Tuning a nanobody against chorismate mutase

A tyrosine lies on one helix of chorismate mutase from Alphaproteobacteria, an aromatic ring among alanine, serine and valine neighbours, with charged side chains nearby. This surface is the target site for a nanobody, a single antibody domain.

Target sequence: MNTQTRPGITPPESCQTMQEVREGVDALDRELVALIAQRARYMEAAARIKPSRDVVRDEWRINDVISKVSAEAKSHGLAVEIAEPVWRELVERSIAYEFSVWDATREV

Starting nanobody: QVQLVESGGGSVQAGGSLRLSCAASGSVDSITIYGWYRQAPGKQRELVAAIAIGGGTYYADFVKGRFTISRDNAKNTVYLQMNSLKPEDTAVYYCKAHKLGADIVGGYDSYWGQGTQVTVSS

Predicted starting complex, target first:
């Protein structure tokens, strides 16, 4: 992920105005949305591969994702109290999307 | 809240082509996937093709490269290009859409069109 060099964007430590801060946050949010969209493509793939509806939601995998995200957050100096609730919501919405794709691509 | 209107059906000789359209209206922003399904007399409805909002496409095995699903985001319209048509393709073709609710965890609503007849003669 190449988030540290952005043309025309002031690095956080160099910001002197709120305009510079907002421009930096907005640029990051565009990148984050693109990555989340790519993550959703994997939910489409999972829907294609999973053989039955009752395996779409996998509690073991939900906990595994949260554990890995928490470790990544610590590694990057992001508070787990920020990362974990964000990813729990993302995971729940992703499961809803995966159900929708699974059902649409089978005769249900 | 979502209405789907199919068009483009009709009669064609074997080997011919037809293009079906499904125009979506209403609260279309939350639609996550469109599908084409068909039902021949005396048979169960079956998937033909589907297209997810991110562009992923899915085809039933019997399509064998003859049909292509596509989407025009500006018109909220989904197409099914049907080439090399066979008498076995004779059916009513239905458009379906899934819509996720912002407050429905694990759920979605589905909407069906009224169908368009495709008849392929030998």
């Amino acid at each position: 992920m190449n988030t540290q060099t952005r043309p025309g964007i002031t690095p956080p430590e160099s910001c002197q105005t709120m305009q510079e801060v907002r421009e930096g946050v907005d640029a990051l949010d565009r990148e984050l949305v693109a990555l989340i969209a790519q993550r959703a493509r994997y939910m489409e793939a999972a829907a294609r591969i999973k053989p039955s509806r009752d395996v779409v939601r996998d509690e073991w995998r939900i906990n595994d994702v949260i554990s890995k995200v928490s470790a990544e957050a610590k590694s990057h100096g992001l508070a787990v109290e920020i990362a974990e609730p964000v990813w729990r919501e993302l995971v729940e919405r992703s499961i809803a999307y995966e159900f929708s794709v699974w059902d649409a691509t089978r005769e249900v | 809240q979502v209405q789907l209107v199919e068009s483009g059906g009709g009669s064609v000789q074997a080997g011919g082509s037809l293009r079906l359209s499904c125009a979506a209206s209403g609260s279309v922003d939350s639609i996550t996937i469109y599908g084409w399904y068909r039902q021949a007399p005396g048979k169960q409805r079956e998937l033909v093709a589907a297209i997810a909002i991110g562009g992923g496409t899915y085809y039933a095995d019997f399509v064998k490269g003859r049909f292509t699903i596509s989407r025009d985001n500006a018109k909220n319209t989904v197409y099914l290009q049907m080439n090399s048509l066979k008498p076995e393709d004779t059916a009513v073709y239905y458009c379906k859409a899934h819509k996720l609710g912002a407050d429905i965890v694990g759920g979605y609503d589905s909407y069906w069109g009224q169908g368009t007849q495709v008849t392929v003669s030998s």

Every structure and binding effect here comes from computation, and none has been measured. Residues are numbered sequentially along each chain, without an antibody numbering scheme.

At the start, the binder's CDR1 and CDR3 loops lie along the target helix bearing that tyrosine, Tyr97, while CDR2 also reaches target Glu44. Each variant mutates the binder and is compared with the working design, the best one so far.

What does Asp103Ser do in the binder's CDR3?

Prediction: The modelled interaction is essentially unchanged. Aspartate and serine both only graze target Arg93, and binder Tyr108 picks up contact with target Phe99. The negative charge appears to contribute little here, and the starting design stays.

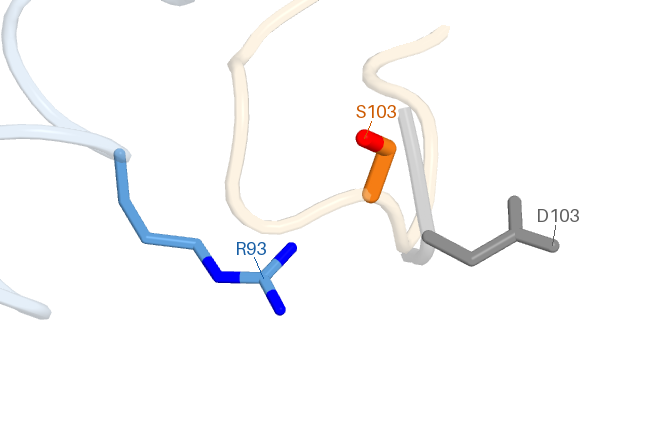
Asp103Ser beside target Arg93, with the old side chain gray, the new one orange and target residues blue. In every panel, a dashed line is a polar contact in that particular model; the text counts only contacts that most of the models share.

How does Ala52Lys in CDR2 fare?

Prediction: The modelled interaction gets much weaker. Alanine rests against target Glu44, and although lysine could in principle pair with that acid, the variant has no reliable pose. A long, charged side chain may be hard to accommodate here.

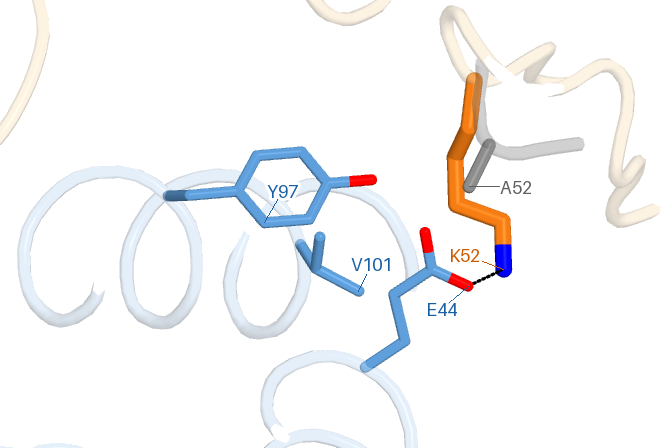
Ala52Lys with target Glu44, Tyr97 and Val101.

What follows from Tyr58Arg, also in CDR2?

Prediction: This weakens the modelled interaction. Tyrosine lies against target Val101 and Thr105, whereas the arginine variant cannot be placed with confidence. Those uncharged side chains plausibly make poor partners for a positive charge.

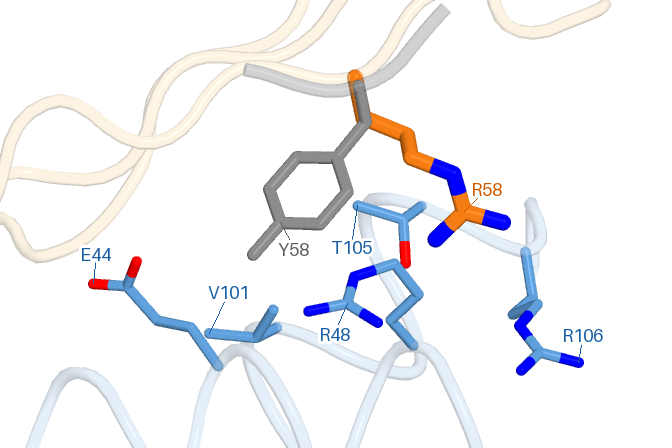
Tyr58Arg with target Glu44, Val101, Thr105 and Arg106.

What happens with Ile33Tyr/Gly106Phe, in CDR1 and CDR3?

Prediction: The modelled interaction becomes far weaker. Binder Ile33 fits against target Val101 and Ala104, and Gly106 skims target Ala96 and Phe99. With both replaced by rings, no dependable pose emerges. Crowding is possible, but neither mutation can be singled out.

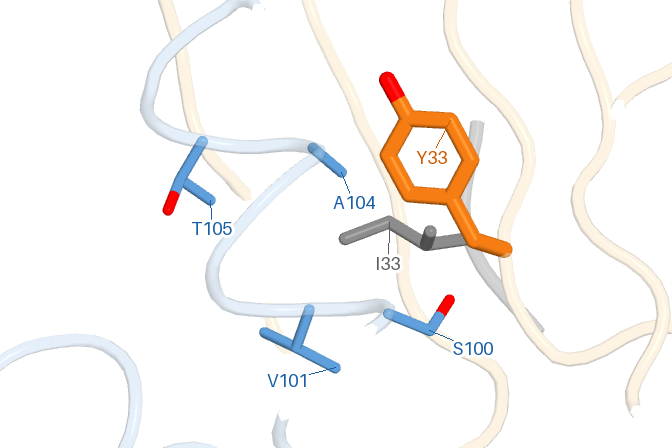
Ile33Tyr with target Ser100, Val101, Ala104 and Thr105.

And Ile33Thr on its own?

Prediction: The modelled interaction gets weaker, and the pose is uncertain. Threonine keeps isoleucine's branching but is shorter and more polar, so it probably covers target Val101 and Ala104 less well.

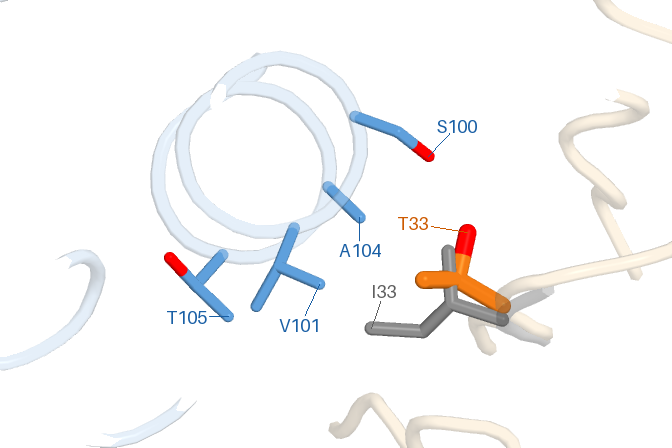
Ile33Thr with target Ser100, Val101, Ala104 and Thr105.

What does Ala52Phe/Gly56Thr do in CDR2?

Prediction: The modelled interaction gets stronger, and this becomes the working design. Phe52 keeps alanine's contact with target Glu44 and extends to target Val101. Thr56 hydrogen-bonds to Glu44, which glycine only brushed. Added nonpolar surface and a hydroxyl for the acid both make chemical sense, though their shares are unknown.

Elsewhere, binder Ile33 gains contact with target Ser100, and binder Tyr108 with target Phe99. Binder Thr32 loses its hydrogen bond to Ser100, and binder Tyr58 leaves Val101.

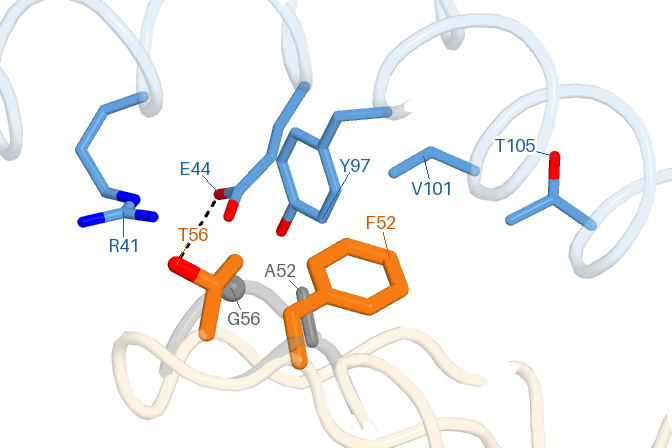
Ala52Phe/Gly56Thr with target Arg41, Glu44, Tyr97, Val101 and Thr105.

How does Thr56Met/Leu100Ile, in CDR2 and CDR3, compare?

Prediction: The pair weakens the modelled interaction. Methionine cannot keep threonine's hydrogen bond and only skims target Arg41 and Glu44. Ile100 meets target Ala96 and Tyr97 as leucine does, while binder Tyr37 loses contact with target Glu107. The missing bond is a likely cause, but it is not isolated.

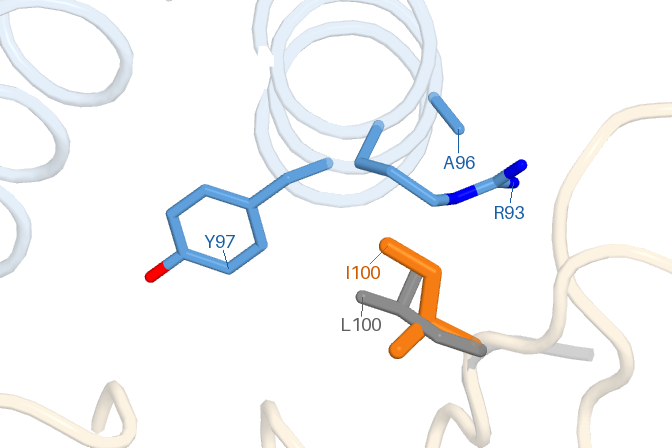
Leu100Ile with target Arg93, Ala96 and Tyr97.

What about Tyr58Val in CDR2?

Prediction: A stronger modelled interaction results, and the mutation is carried forward. Valine keeps tyrosine's contact with target Thr105, and binder Phe52 now reaches that residue too. A compact, nonpolar side chain may leave the neighbouring ring more room to settle.

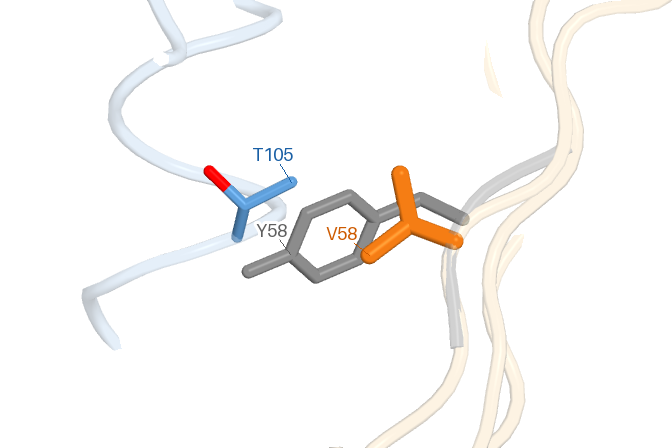
Tyr58Val beside target Thr105.

What is the effect of Thr32Tyr/Phe52Glu, in CDR1 and CDR2?

Prediction: The modelled interaction is much weaker, with no trustworthy pose. In the working design, Thr32 touches target Tyr97, and Phe52 spans target Glu44, Val101 and Thr105. Glutamate would replace that ring with a negative charge beside Glu44, although the bulkier Tyr32 could also be responsible.

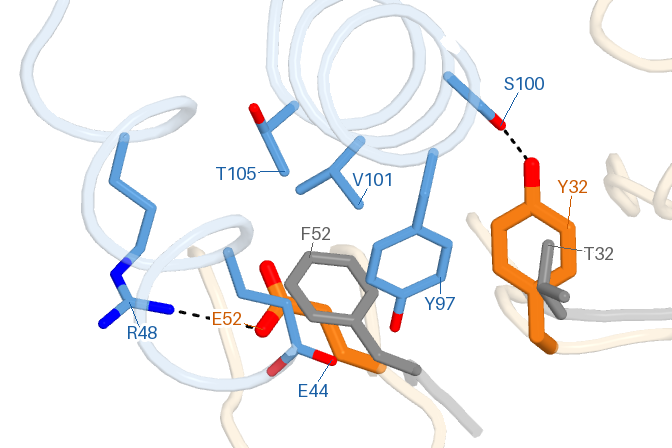
Thr32Tyr/Phe52Glu with target Glu44, Tyr97, Ser100, Val101 and Thr105.

What does Tyr108Phe change in CDR3?

Prediction: The modelled interaction gets weaker. The ring still lies across target Phe99, Ser100 and Asp103, but the hydrogen bond to that aspartate disappears. Since only a hydroxyl is removed, this bond probably matters.

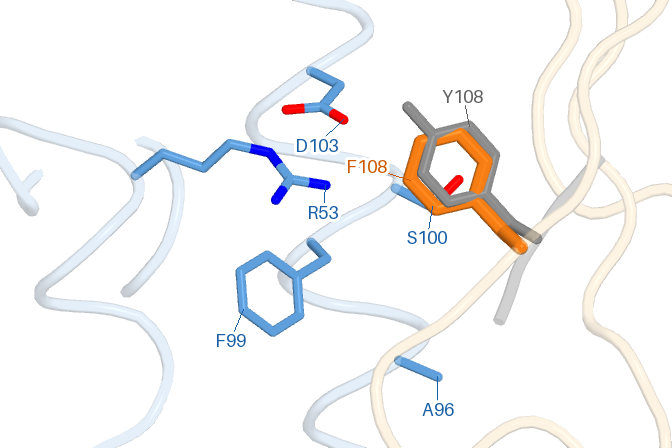
Tyr108Phe with target Ala96, Phe99, Ser100 and Asp103.

How does Thr32Asn in CDR1 turn out?

Prediction: The modelled interaction holds about level, so Thr32 stays. Asparagine keeps the contact with target Tyr97 and adds a hydrogen bond to target Ser100. Such a bond may merely replace one with water.

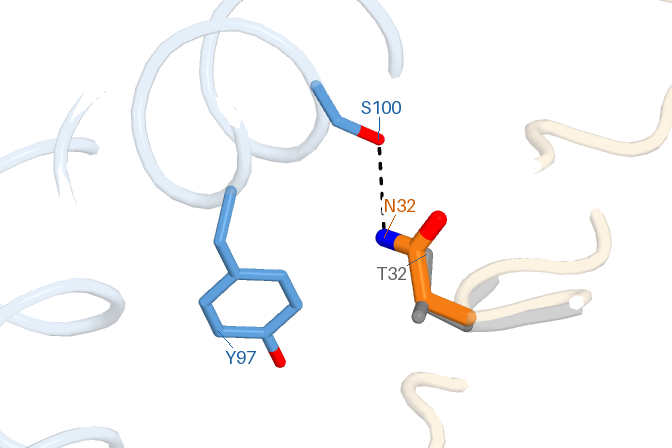
Thr32Asn with target Tyr97 and Ser100.

What comes of Ile33Ser/Val58Ile, in CDR1 and CDR2?

Prediction: Together they make the modelled interaction far weaker. Where Ile33 covers target Ser100, Val101 and Ala104, serine only grazes Ser100. Ile58 retains valine's contact with target Thr105, but binder Phe52 loses its own. Lost packing at position 33 is a plausible cause, though Ile58 may contribute.

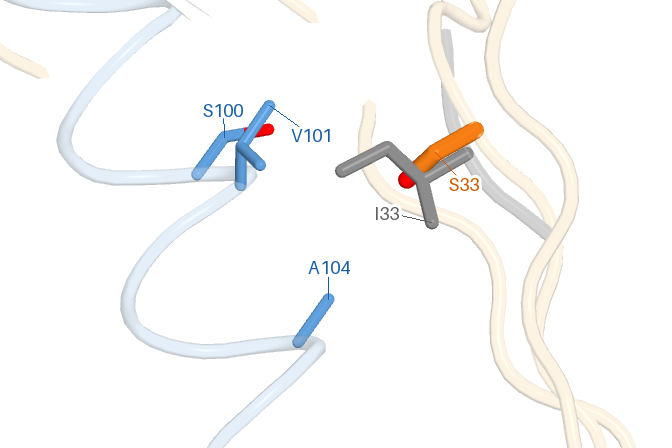
Ile33Ser with target Ser100, Val101 and Ala104.

What does Ile33Met do in CDR1?

Prediction: There is little change in the modelled interaction, and Ile33 stays. Methionine keeps target Ala104 but gives up Ser100 and Val101. Binder Phe52 shifts from target Glu44 and Thr105 toward Ala104. The contacts do not explain the even result, though methionine does preserve a sizeable nonpolar side chain.

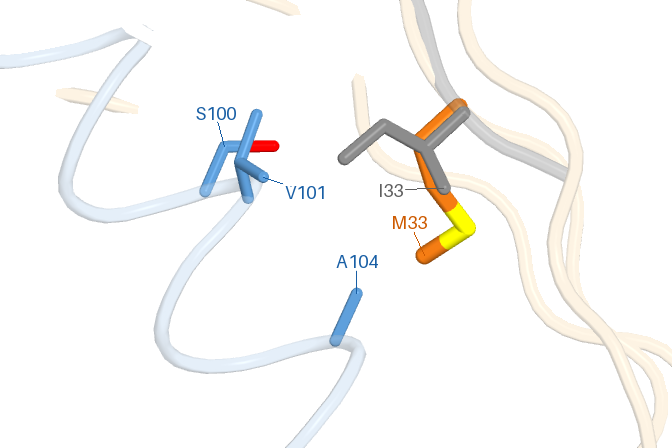
Ile33Met with target Ser100, Val101 and Ala104.

And Thr32Ile/Gly107Pro, in CDR1 and CDR3?

Prediction: The modelled interaction weakens sharply, leaving no reliable pose. Beforehand, Thr32 meets target Tyr97 and Gly107 lightly touches target Ala96. Proline restricts the backbone and could distort CDR3, but its effect cannot be separated from isoleucine's.

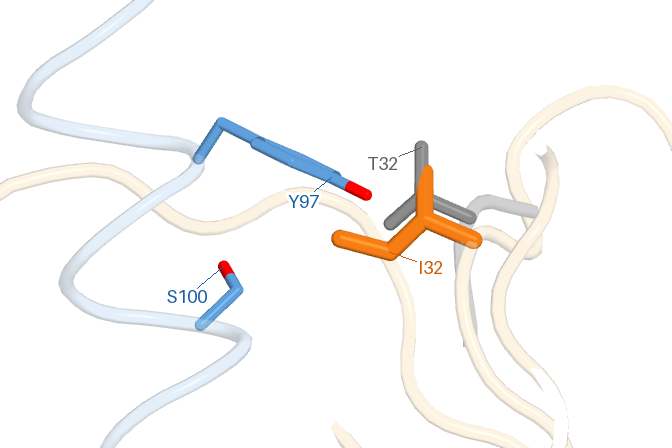
Thr32Ile with target Tyr97 and Ser100.

How does His98Phe in CDR3 fare?

Prediction: The modelled interaction gets stronger, giving a new working design. Histidine hydrogen-bonds to the side chain and backbone of target Ser100. Phenylalanine gives up this bonding but still lies against target Ser100, Asp103 and Ala104, and binder Ile33 gains contact with target Tyr97. A nonpolar ring may be easier to bury here than a polar one.

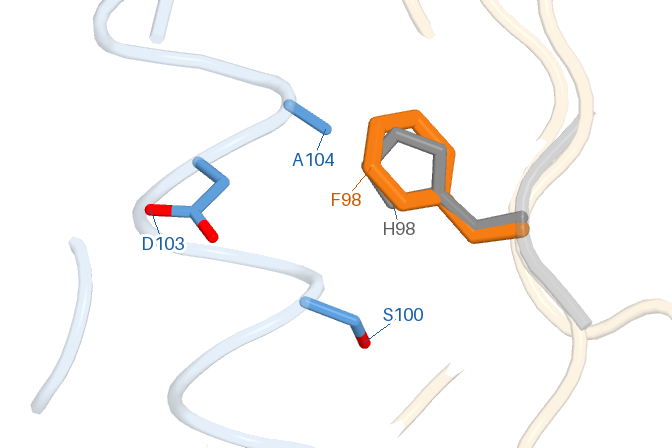
His98Phe with target Ser100, Asp103 and Ala104.

What happens with Phe52Leu/Lys96Trp, in CDR2 and at the base of CDR3?

Prediction: A much weaker modelled interaction follows, and the binder cannot be placed confidently. Leucine removes the ring spanning target Glu44, Val101 and Thr105. Binder Lys96 has no consistent target contact, so tryptophan might act by disturbing the loop. Either mutation could account for the loss.

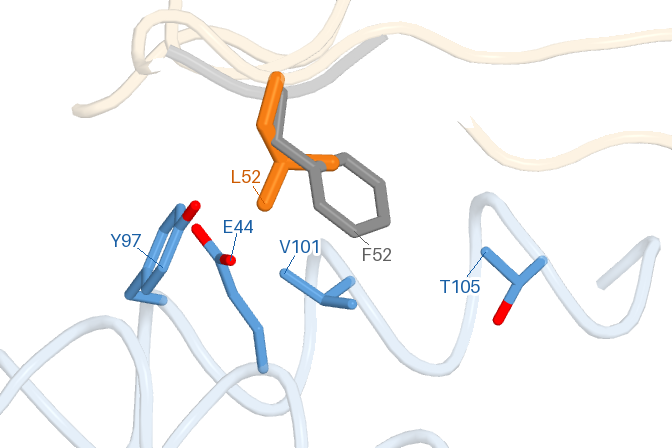
Phe52Leu laid onto the earlier design's pose, with target Glu44, Tyr97, Val101 and Thr105.

What does Ile33Ser do by itself?

Prediction: It makes the modelled interaction weaker. Isoleucine now covers target Tyr97, Ser100, Val101 and Ala104, while serine just brushes Tyr97. Binder Phe52 also loses target Thr105, and the backbone of binder Ala102 loses its hydrogen bond to target Arg93. Nonpolar bulk at position 33 seems to support the wider interface.

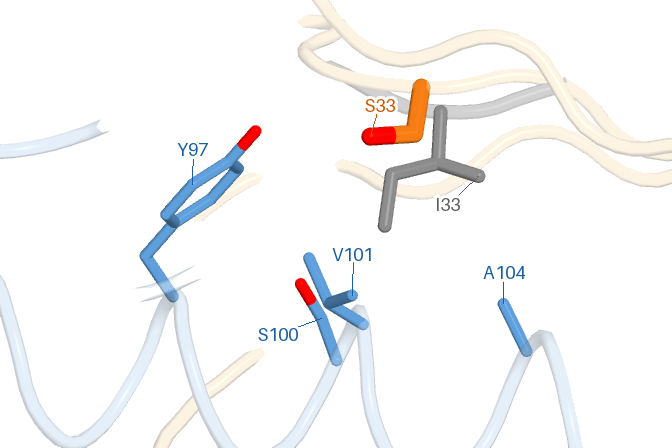
Ile33Ser with target Tyr97, Ser100, Val101 and Ala104.

How does Tyr108Phe behave now that the binder carries Phe98?

Prediction: Again the modelled interaction is weaker. Packing against target Phe99, Ser100 and Asp103 survives, but the hydrogen bond to the aspartate does not. The hydroxyl appears useful in both backgrounds.

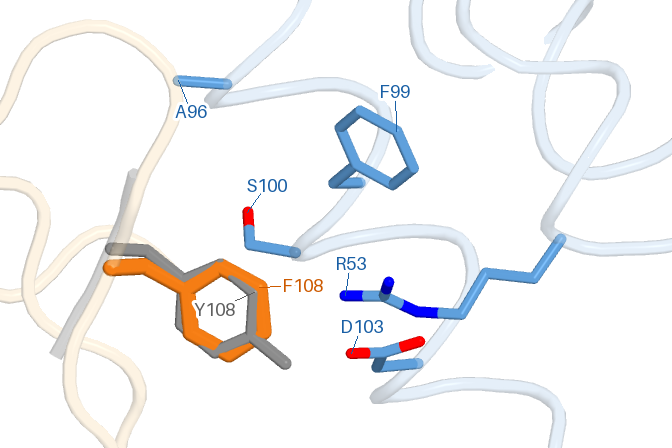
Tyr108Phe with target Ala96, Phe99, Ser100 and Asp103.

What about Tyr108Asn at the same position?

Prediction: The modelled interaction gets weaker. Asparagine hydrogen-bonds to target Ser100 and the backbone of target Ala96, but loses tyrosine's packing and its bond to target Asp103. Taken with phenylalanine, this suggests a need for a ring that carries a hydroxyl out to the aspartate.

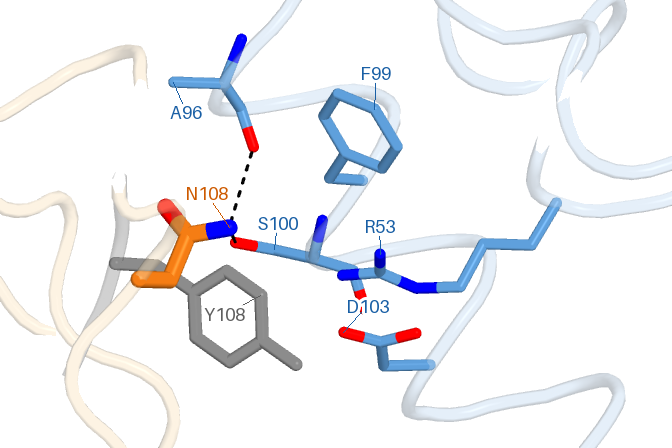
Tyr108Asn with target Ala96, Phe99, Ser100 and Asp103.

The best design overall carries Ala52Phe/Gly56Thr/Tyr58Val/His98Phe. Its modelled interaction is far stronger than that of the starting nanobody, and its interface is predicted with moderate confidence.

Final nanobody: QVQLVESGGGSVQAGGSLRLSCAASGSVDSITIYGWYRQAPGKQRELVAAIFIGGTTVYADFVKGRFTISRDNAKNTVYLQMNSLKPEDTAVYYCKAFKLGADIVGGYDSYWGQGTQVTVSS

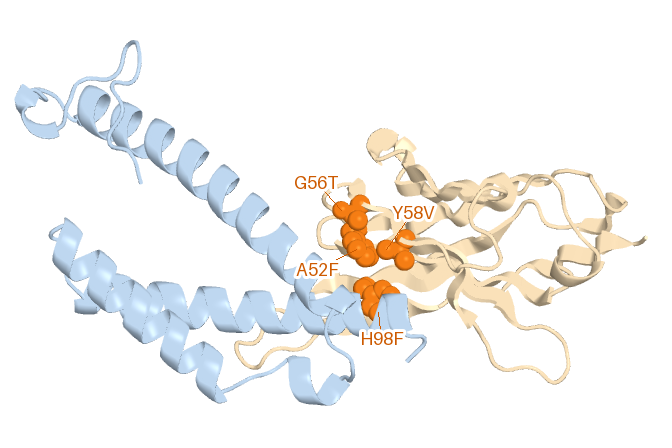
The final complex, with the target pale blue, the binder pale orange and side chains that differ from the start as orange spheres.

For this target, the predictions favor nonpolar cover along the helix from Tyr97 to Thr105. On the binder, that means isoleucine at position 33 (methionine is tolerated), phenylalanine at 98 and compact valine at 58. They also favor hydroxyls directed at the target's acids: binder Tyr108 for Asp103, and binder Thr56 for Glu44, the latter supported only as a pair with the aromatic Phe52.

Binder Thr32 and Leu100 lie against target Tyr97, and the backbone of binder Gly101 and Ala102 hydrogen-bonds to target Arg93. In the framework, Tyr37 bonds to the backbone of target Ala104, and Leu47 meets target Thr105 and Glu107. Binder Glu46 sits near that like-charged Glu107, a possible repulsion that remains untested.

The predictions argue against small polar residues at binder position 33, lysine at 52, arginine at 58, and removing the hydroxyl or ring of Tyr108. Bulky or rigid replacements for binder Gly106 and Gly107 deserve caution, though they appear only in paired mutations. Hydrogen bonds to target Ser100 seem to offer little, so the predictions favor covering it with a well-fitted nonpolar side chain.